Interviewer: What is the target?

Designer: A DUF2288 domain-containing protein from Gammaproteobacteria, possibly just one domain of it. Every structure and outcome here comes from a predictive model, with no binding measurements behind it.

Interviewer: The target sequence is MDEDNLPLETRLNTETGRITWGELERHFARGVVVRVQPELDLVEVAAAFVRDDEPAVMAWMTARQVWRASAEDARDWHDRDPALWAVVAAPWVLVQEPASAPSA

The starting binder, a nanobody numbered sequentially along its chain, is QVKLQQSGGGLVQPGGSLRLSCAASESISNVFATGWYRQAPGNQRELVATIASGGYIYYADSVKGRFTISRDNAKNTVYLQMNNLEPGDTAVYYCNLRVERSRFYYYDYWGQGTQVTVSS

Modelled complex:
Amino acid sequence: MDEDNLPLETRLNTETGRITWGELERHFARGVVVRVQPELDLVEVAAAFVRDDEPAVMAWMTARQVWRASAEDARDWHDRDPALWAVVAAPWVLVQEPASAPSA
Amino acid sequence: QVKLQQSGGGLVQPGGSLRLSCAASESISNVFATGWYRQAPGNQRELVATIASGGYIYYADSVKGRFTISRDNAKNTVYLQMNNLEPGDTAVYYCNLRVERSRFYYYDYWGQGTQVTVSS
Repeated sequence: MDEDNLPLETRLNTETGRITWGELERHFARGVVVRVQPELDLVEVAAAFVRDDEPAVMAWMTARQVWRASAEDARDWHDRDPALWAVVAAPWVLVQEPASAPSA
Repeated sequence: QVKLQQSGGGLVQPGGSLRLSCAASESISNVFATGWYRQAPGNQRELVATIASGGYIYYADSVKGRFTISRDNAKNTVYLQMNNLEPGDTAVYYCNLRVERSRFYYYDYWGQGTQVTVSS
């Protein structure tokens, strides 16, 4: 059907949504949360995970733009409860905290 | 080659307490997390509590305030203190050690399982 034939990036974009820490916490506990820096396109990163594009993922990790969420990330999100965007690239949940606007 | 040996468990009345233990046969580097899952008949295995590397502790809502997870790194052992037990806590409890083998690739070690039965 048409939905099953959508380009990968289009499907990932429509599947991207808001998540709270309360909803994310159990996924963190399983070790499947990946943090993505705000300057990257979350859908582009998710597509690389789906395609198993190891060179792209490794480049972002070397640049410290993508990493598995740490206990420090979890404590920070727990304490601040910030707005987070998420998309699934099974088994991973990729999460991005948007950059704060300067006026807020 | 790492083996997880569980102990504890058994039959208790509602309101009772049990302490589960899970000892790893050796120390392992690159641990992401250690913790406890449980599975009742006819249900999927569910996460109960974990300690992440770095110390973040998670509890499922159904056990918060009643269960306490702790770890003794010198003994390679994780514990689950279960207080004020309810019939809904009846399940086989499994300890888990999740190790990162390479970037974004985990290997899970599982204990053999320990029956906990809460019945009047």

Where does it sit?

Designer: On a largely helical surface. Its CDR2 lies against the target's stretch from Trp21 to Ala29 and the helix carrying Ala71 and Arg75. CDR1 meets the target's Phe28 and Gly31, while CDR3 reaches Phe49, Val57, Arg68 and Trp92. Each design is compared with the incumbent, the best so far.

Interviewer: Is the design with Y56P and Y106F going to bind worse?

Designer: Yes, it is predicted to be far worse, with no reliable placement. In the incumbent, CDR2's Tyr56 hydrogen-bonds to the target's Trp21 and Glu25, and CDR3's Tyr106 to Arg68 and the Gly31 backbone. Proline removes one ring and constrains the loop, and phenylalanine removes the other's hydroxyl. Either could be responsible.

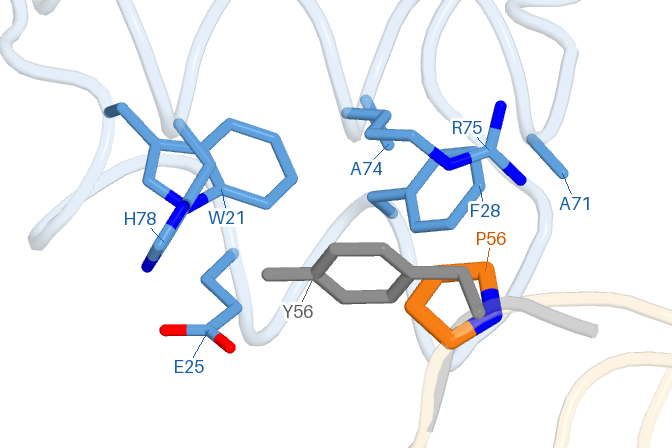
Y56P near the target's Trp21, Glu25 and Phe28, with the old side chain gray, the new one orange and target residues blue. Dashes in these pictures mark polar contacts in a single prediction; only those that persist from model to model count as bonds in the text.

Interviewer: Can S53A with F104I be regarded as beneficial?

Designer: No, the prediction is detrimental. Binder position 53 only grazes the target's Ala71 either way. CDR3's Phe104 rests against the target's Val34, Phe49, Val57, Met61, Arg68 and Trp92, whereas isoleucine keeps only Trp92. Poorer filling of that mostly hydrophobic patch is the likelier cause, though the mutations aren't separated.

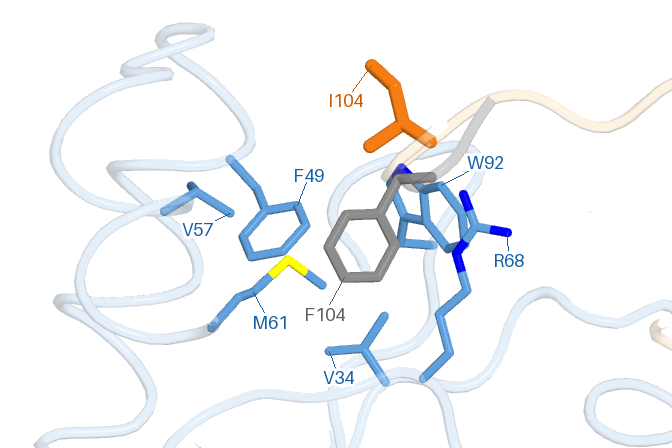
F104I among the target's Phe49, Val57 and Trp92.

Interviewer: Would Y58K bind better or worse than the incumbent?

Designer: Much worse in the model, which finds no dependable pose. CDR2's Tyr58 lies against the target's Glu25, Arg26 and Ala29. Lysine presumably lacks the broad face for that job, and brings positive charge near Arg26.

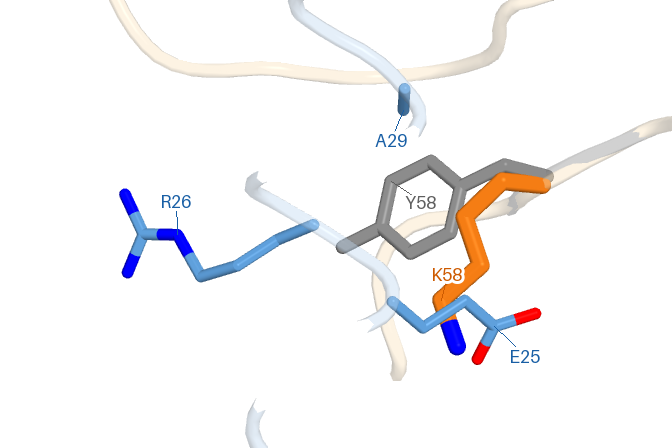
Y58K laid onto the earlier pose, beside the target's Glu25, Arg26 and Ala29.

Interviewer: If we make R103D, do we lose affinity?

Designer: No, predicted affinity is about the same, and the incumbent stays. Both side chains at this CDR3 position touch the target's Met61. The aspartate design adds a backbone hydrogen bond to the target's Arg68, which loses contact with the binder's Phe104. Tolerating a charge reversal suggests the positive charge contributes little.

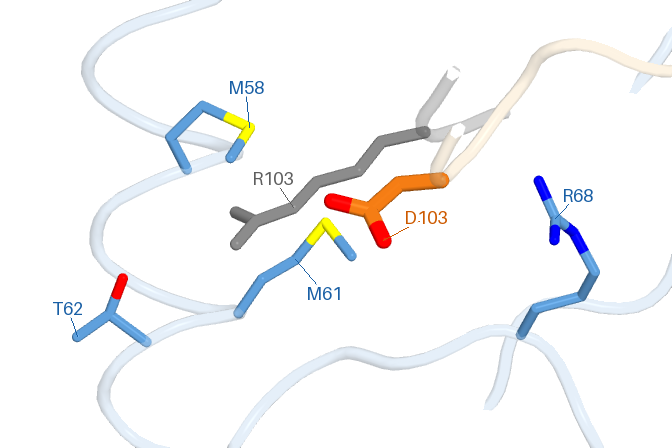
R103D beside the target's Met61 and Arg68.

Interviewer: Sort A52I with G54N into a bin: stronger binder, weaker binder or no change.

Designer: Weaker, as modelled. In CDR2, Ile52 keeps alanine's contact with the target's Phe28 and adds Ala29. Asn54 touches the target's Ala71 but loses glycine's backbone hydrogen bond to Arg75, and the binder's Phe32 comes off Phe28. The loop may have little room for these larger residues.

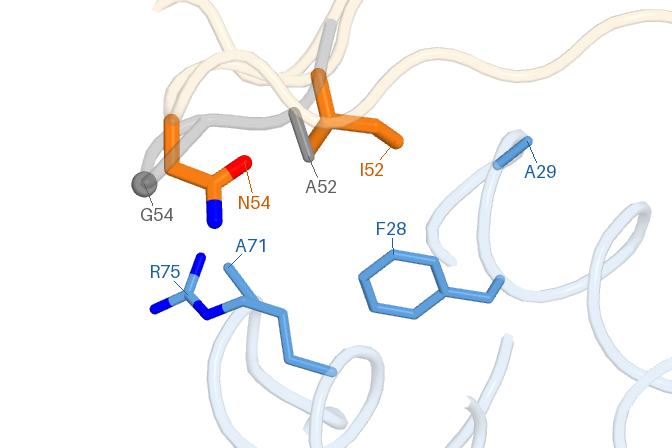
A52I and G54N with the target's Phe28, Ala29, Ala71 and Arg75.

Interviewer: Claim: Y106K and the incumbent bind about equally. True or false?

Designer: False, it is expected to bind far worse. Tyr106 sits against the target's Gly31, Arg68 and Trp92, hydrogen-bonding to the first two. Lysine merely brushes Arg68. It probably suffers both from lacking the ring and from carrying the same charge as that arginine.

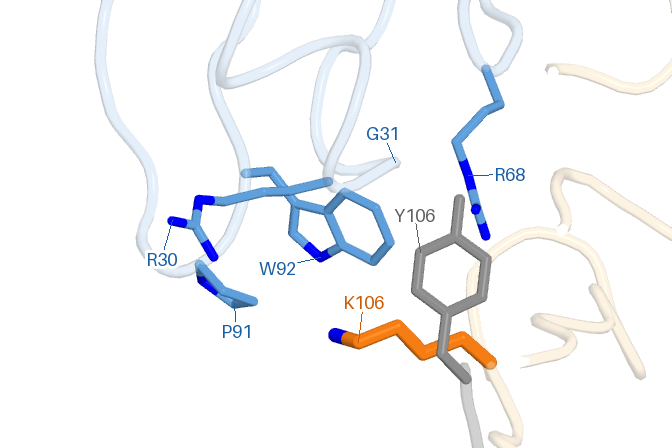
Y106K near the target's Gly31, Arg68 and Trp92.

Interviewer: Is R98F with F104L going to weaken binding?

Designer: Yes, greatly, according to the prediction, and no pose is trustworthy. CDR3's Arg98 hydrogen-bonds to the target's Arg30 backbone, which a phenylalanine side chain cannot do. Leucine also offers less surface than Phe104. Their shares of the loss are unknown.

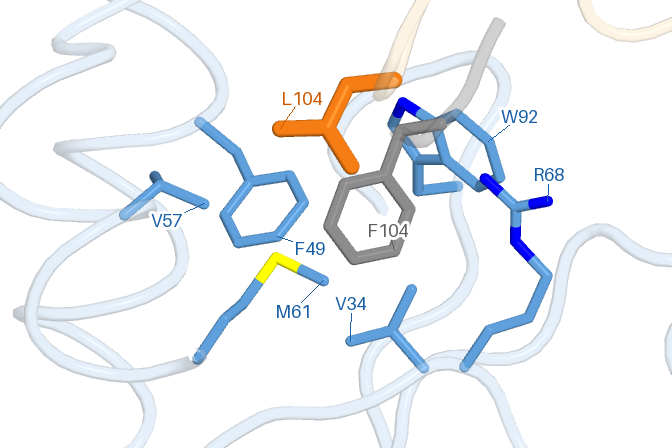
F104L with the target's Phe49, Val57 and Trp92.

Interviewer: Does Y58F with R103M count as beneficial?

Designer: Yes, it is predicted to help, and it becomes the incumbent. Phe58 keeps the tyrosine's contacts with the target's Glu25, Arg26 and Ala29, so the hydroxyl looks dispensable. Met103 stays on the target's Met61 and gains a backbone hydrogen bond to Arg68. Methionine suits a nonpolar neighbour, but aspartate made that bond too without benefit, so the contacts don't settle the cause.

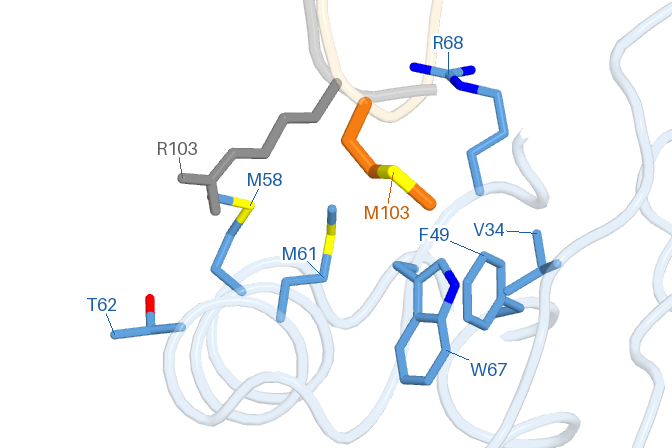
R103M near the target's Met58, Met61 and Arg68.

Interviewer: Would F32L with F104E bind better or worse than this incumbent?

Designer: Worse, in the prediction. In CDR1, Leu32 trades phenylalanine's contacts with the target's Phe28, Gly31 and Arg68 for Trp92. Glu104 still touches the target's Phe49 and Val57 and makes a backbone hydrogen bond to Trp92, but sits close to Asp52. Repulsion between those acids is a plausible cost, as is the loss of CDR2's hydrogen bonds to Trp21 and Arg75.

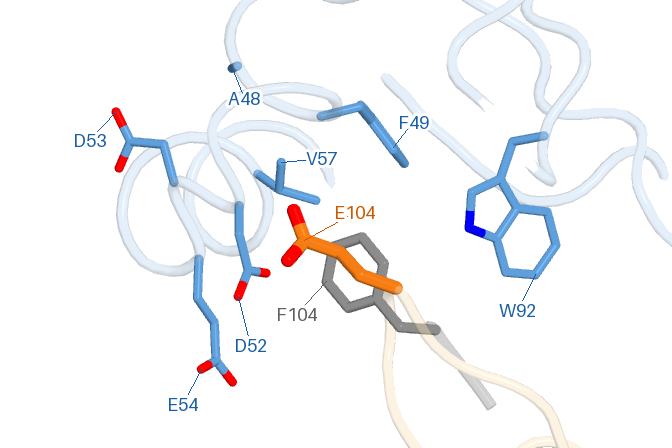
F104E beside the target's Phe49, Asp52 and Val57.

Interviewer: Do we lose affinity with F58L and F104L?

Designer: Yes, computed affinity falls sharply, and the binder has no convincing placement. The incumbent's Phe58 covers the target's Glu25, Arg26 and Ala29, and its Phe104 meets Phe49, Val57 and Trp92. Leucine is hydrophobic too, so ring size or shape seems to matter in at least one place.

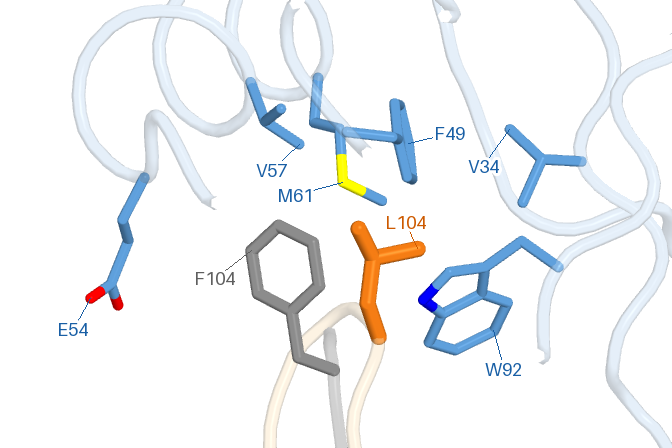
F104L near the target's Phe49, Val57 and Trp92.

Interviewer: Which bin for F32G with F104I: stronger, weaker or unchanged?

Designer: A much weaker predicted binder. Gly32 makes no lasting contact where phenylalanine touched the target's Phe28, Gly31 and Arg68, and Ile104 retains only Val57. The binder's Tyr106 also loses its hydrogen bonds. Shrinking both side chains may leave CDR1 and CDR3 poorly supported.

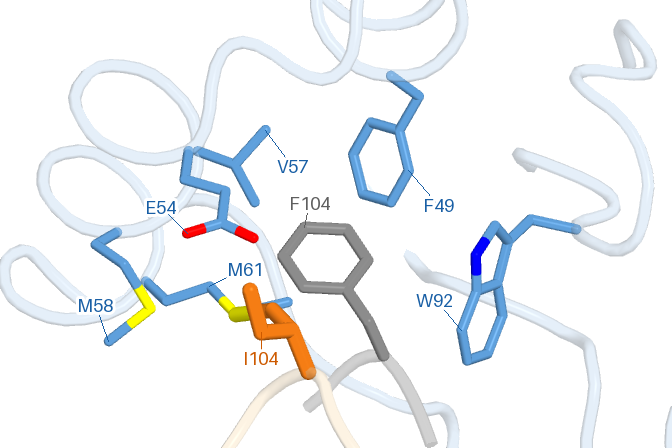
F104I with the target's Phe49, Val57 and Trp92.

Interviewer: True or false: R98G binds about as well as the incumbent?

Designer: False, it is modelled as far worse. Glycine gives up Arg98's hydrogen bond to the target's Arg30 backbone and offers nothing steady instead. The binder's Phe32, Tyr56 and Met103 each lose a contact too, suggesting this arginine helps seat the whole interface.

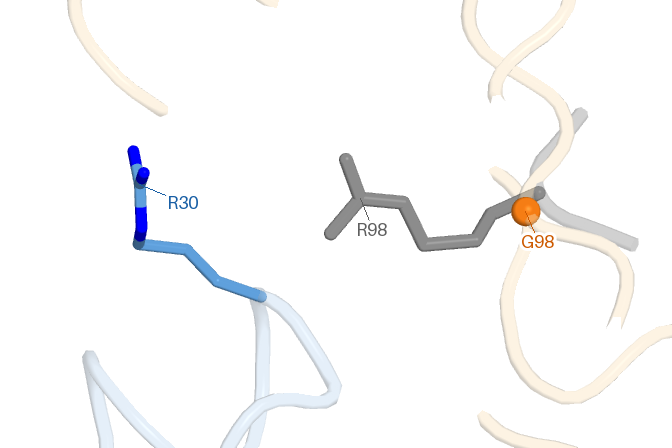
R98G beside the target's Arg30.

Interviewer: Is G54L with F104Y going to bind worse?

Designer: Yes, far worse by prediction, with no credible pose. Leucine may crowd the turn where Gly54's backbone bonds to the target's Arg75. Tyrosine keeps the ring at 104 but adds a hydroxyl near the target's nonpolar Phe49 and Val57. Neither can be singled out.

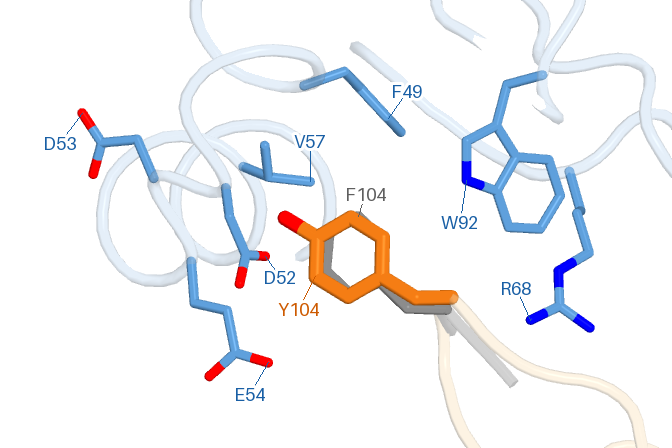
F104Y among the target's Phe49, Asp52, Val57 and Trp92.

Interviewer: Can F32S with G54H be considered beneficial?

Designer: No, it is predicted to be strongly detrimental, and the pose is uncertain. Serine removes the nonpolar bulk lying on the target's Phe28 and Gly31, while histidine puts a ring where Gly54 bonds to Arg75. Either might disturb the fit.

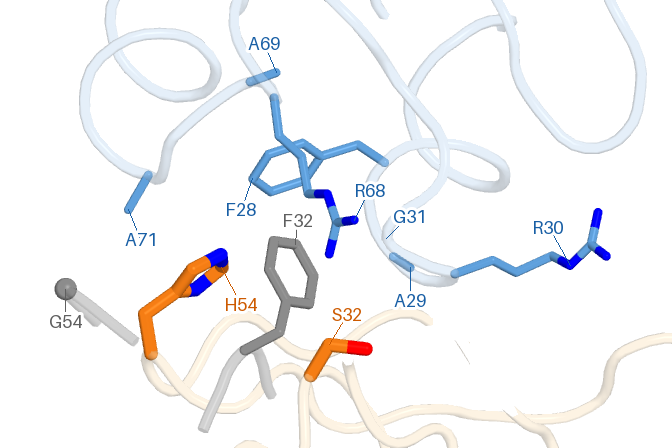
F32S and G54H near the target's Phe28, Gly31, Arg68 and Ala71.

Interviewer: Would F32L with A33S bind better or worse?

Designer: Better, the model says, making it the incumbent. Leu32 keeps the target's Gly31 and gains Trp92. Where Ala33 only skimmed the target's Ala29, serine hydrogen-bonds to its backbone and touches Arg30. The binder's Thr50 bonds to that backbone too, though Tyr56 loses its bond to Trp21. Leu32 also appeared in the weaker Glu104 design, which casts suspicion on the glutamate but doesn't assign the credit here.

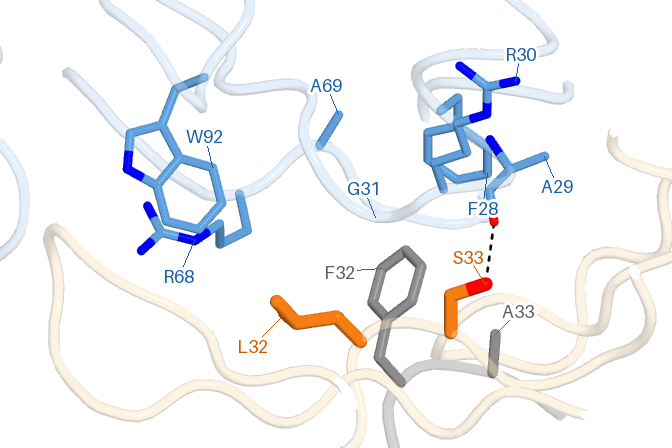
F32L and A33S with the target's Ala29, Arg30, Gly31 and Trp92.

Interviewer: If we make G55E, do we lose affinity?

Designer: No, we gain predicted affinity, and it takes over as incumbent. CDR2's Gly55 hardly reaches the target's Arg75, whereas glutamate forms a salt bridge with it and leans on Ala71. The binder's Ser53 also gains a hydrogen bond to the target's Ala69 backbone. Charge pairing probably helps settle the loop.

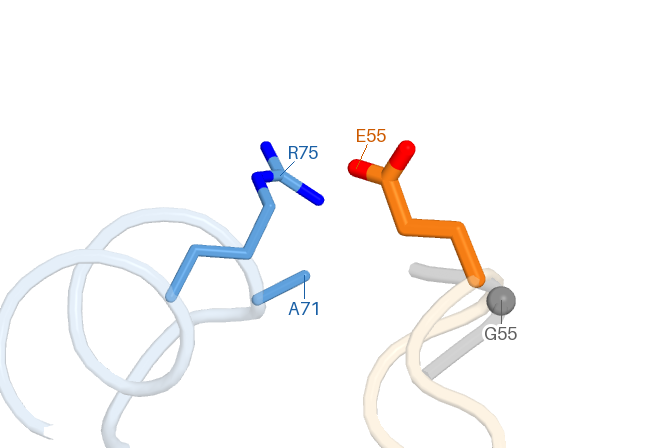
G55E beside the target's Ala71 and Arg75.

Interviewer: Which design is best overall?

Designer: That one, carrying F32L, A33S, G55E, Y58F and R103M. It is predicted to bind far better than the start, with a confidently modelled interface. Its sequence is QVKLQQSGGGLVQPGGSLRLSCAASESISNVLSTGWYRQAPGNQRELVATIASGEYIFYADSVKGRFTISRDNAKNTVYLQMNNLEPGDTAVYYCNLRVERSMFYYYDYWGQGTQVTVSS

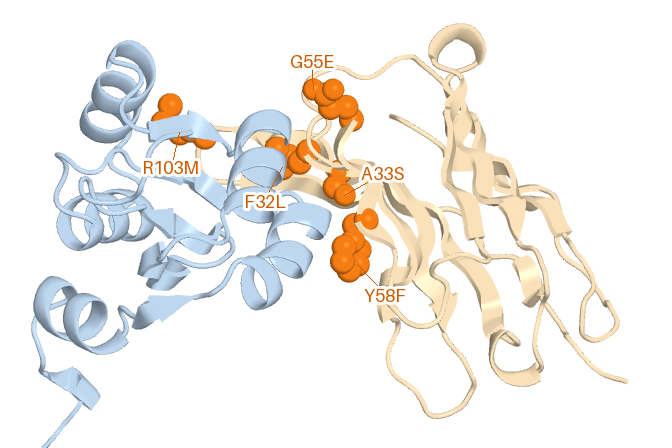
The final complex, with the target pale blue, the binder pale orange and side chains that differ from the start as orange spheres.

Interviewer: What does this target want from a binder?

Designer: The predictions favor aromatic rings at four binder positions: Tyr56 against the target's Trp21, Glu25 and Phe28, Phe58 over Arg26 and Ala29, Phe104 on Phe49 and Val57, and Tyr106 beside Trp92. Nonpolar Leu32 and Met103 accompany them, though 103 tolerates either charge.

They also favor hydrogen bonds to the target's backbone, from the binder's Arg98 to Arg30 and from Ser33 and Thr50 to Ala29. The binder's Glu55 and Glu100 complement the target's Arg75 and Arg68.

They disfavor lysine at binder positions 58 and 106, and removing Arg98. On evidence from paired mutations only, they also argue against proline at 56, tiny residues at 32, larger residues in place of Gly54, and replacing Phe104, including with an acid beside the target's Asp52.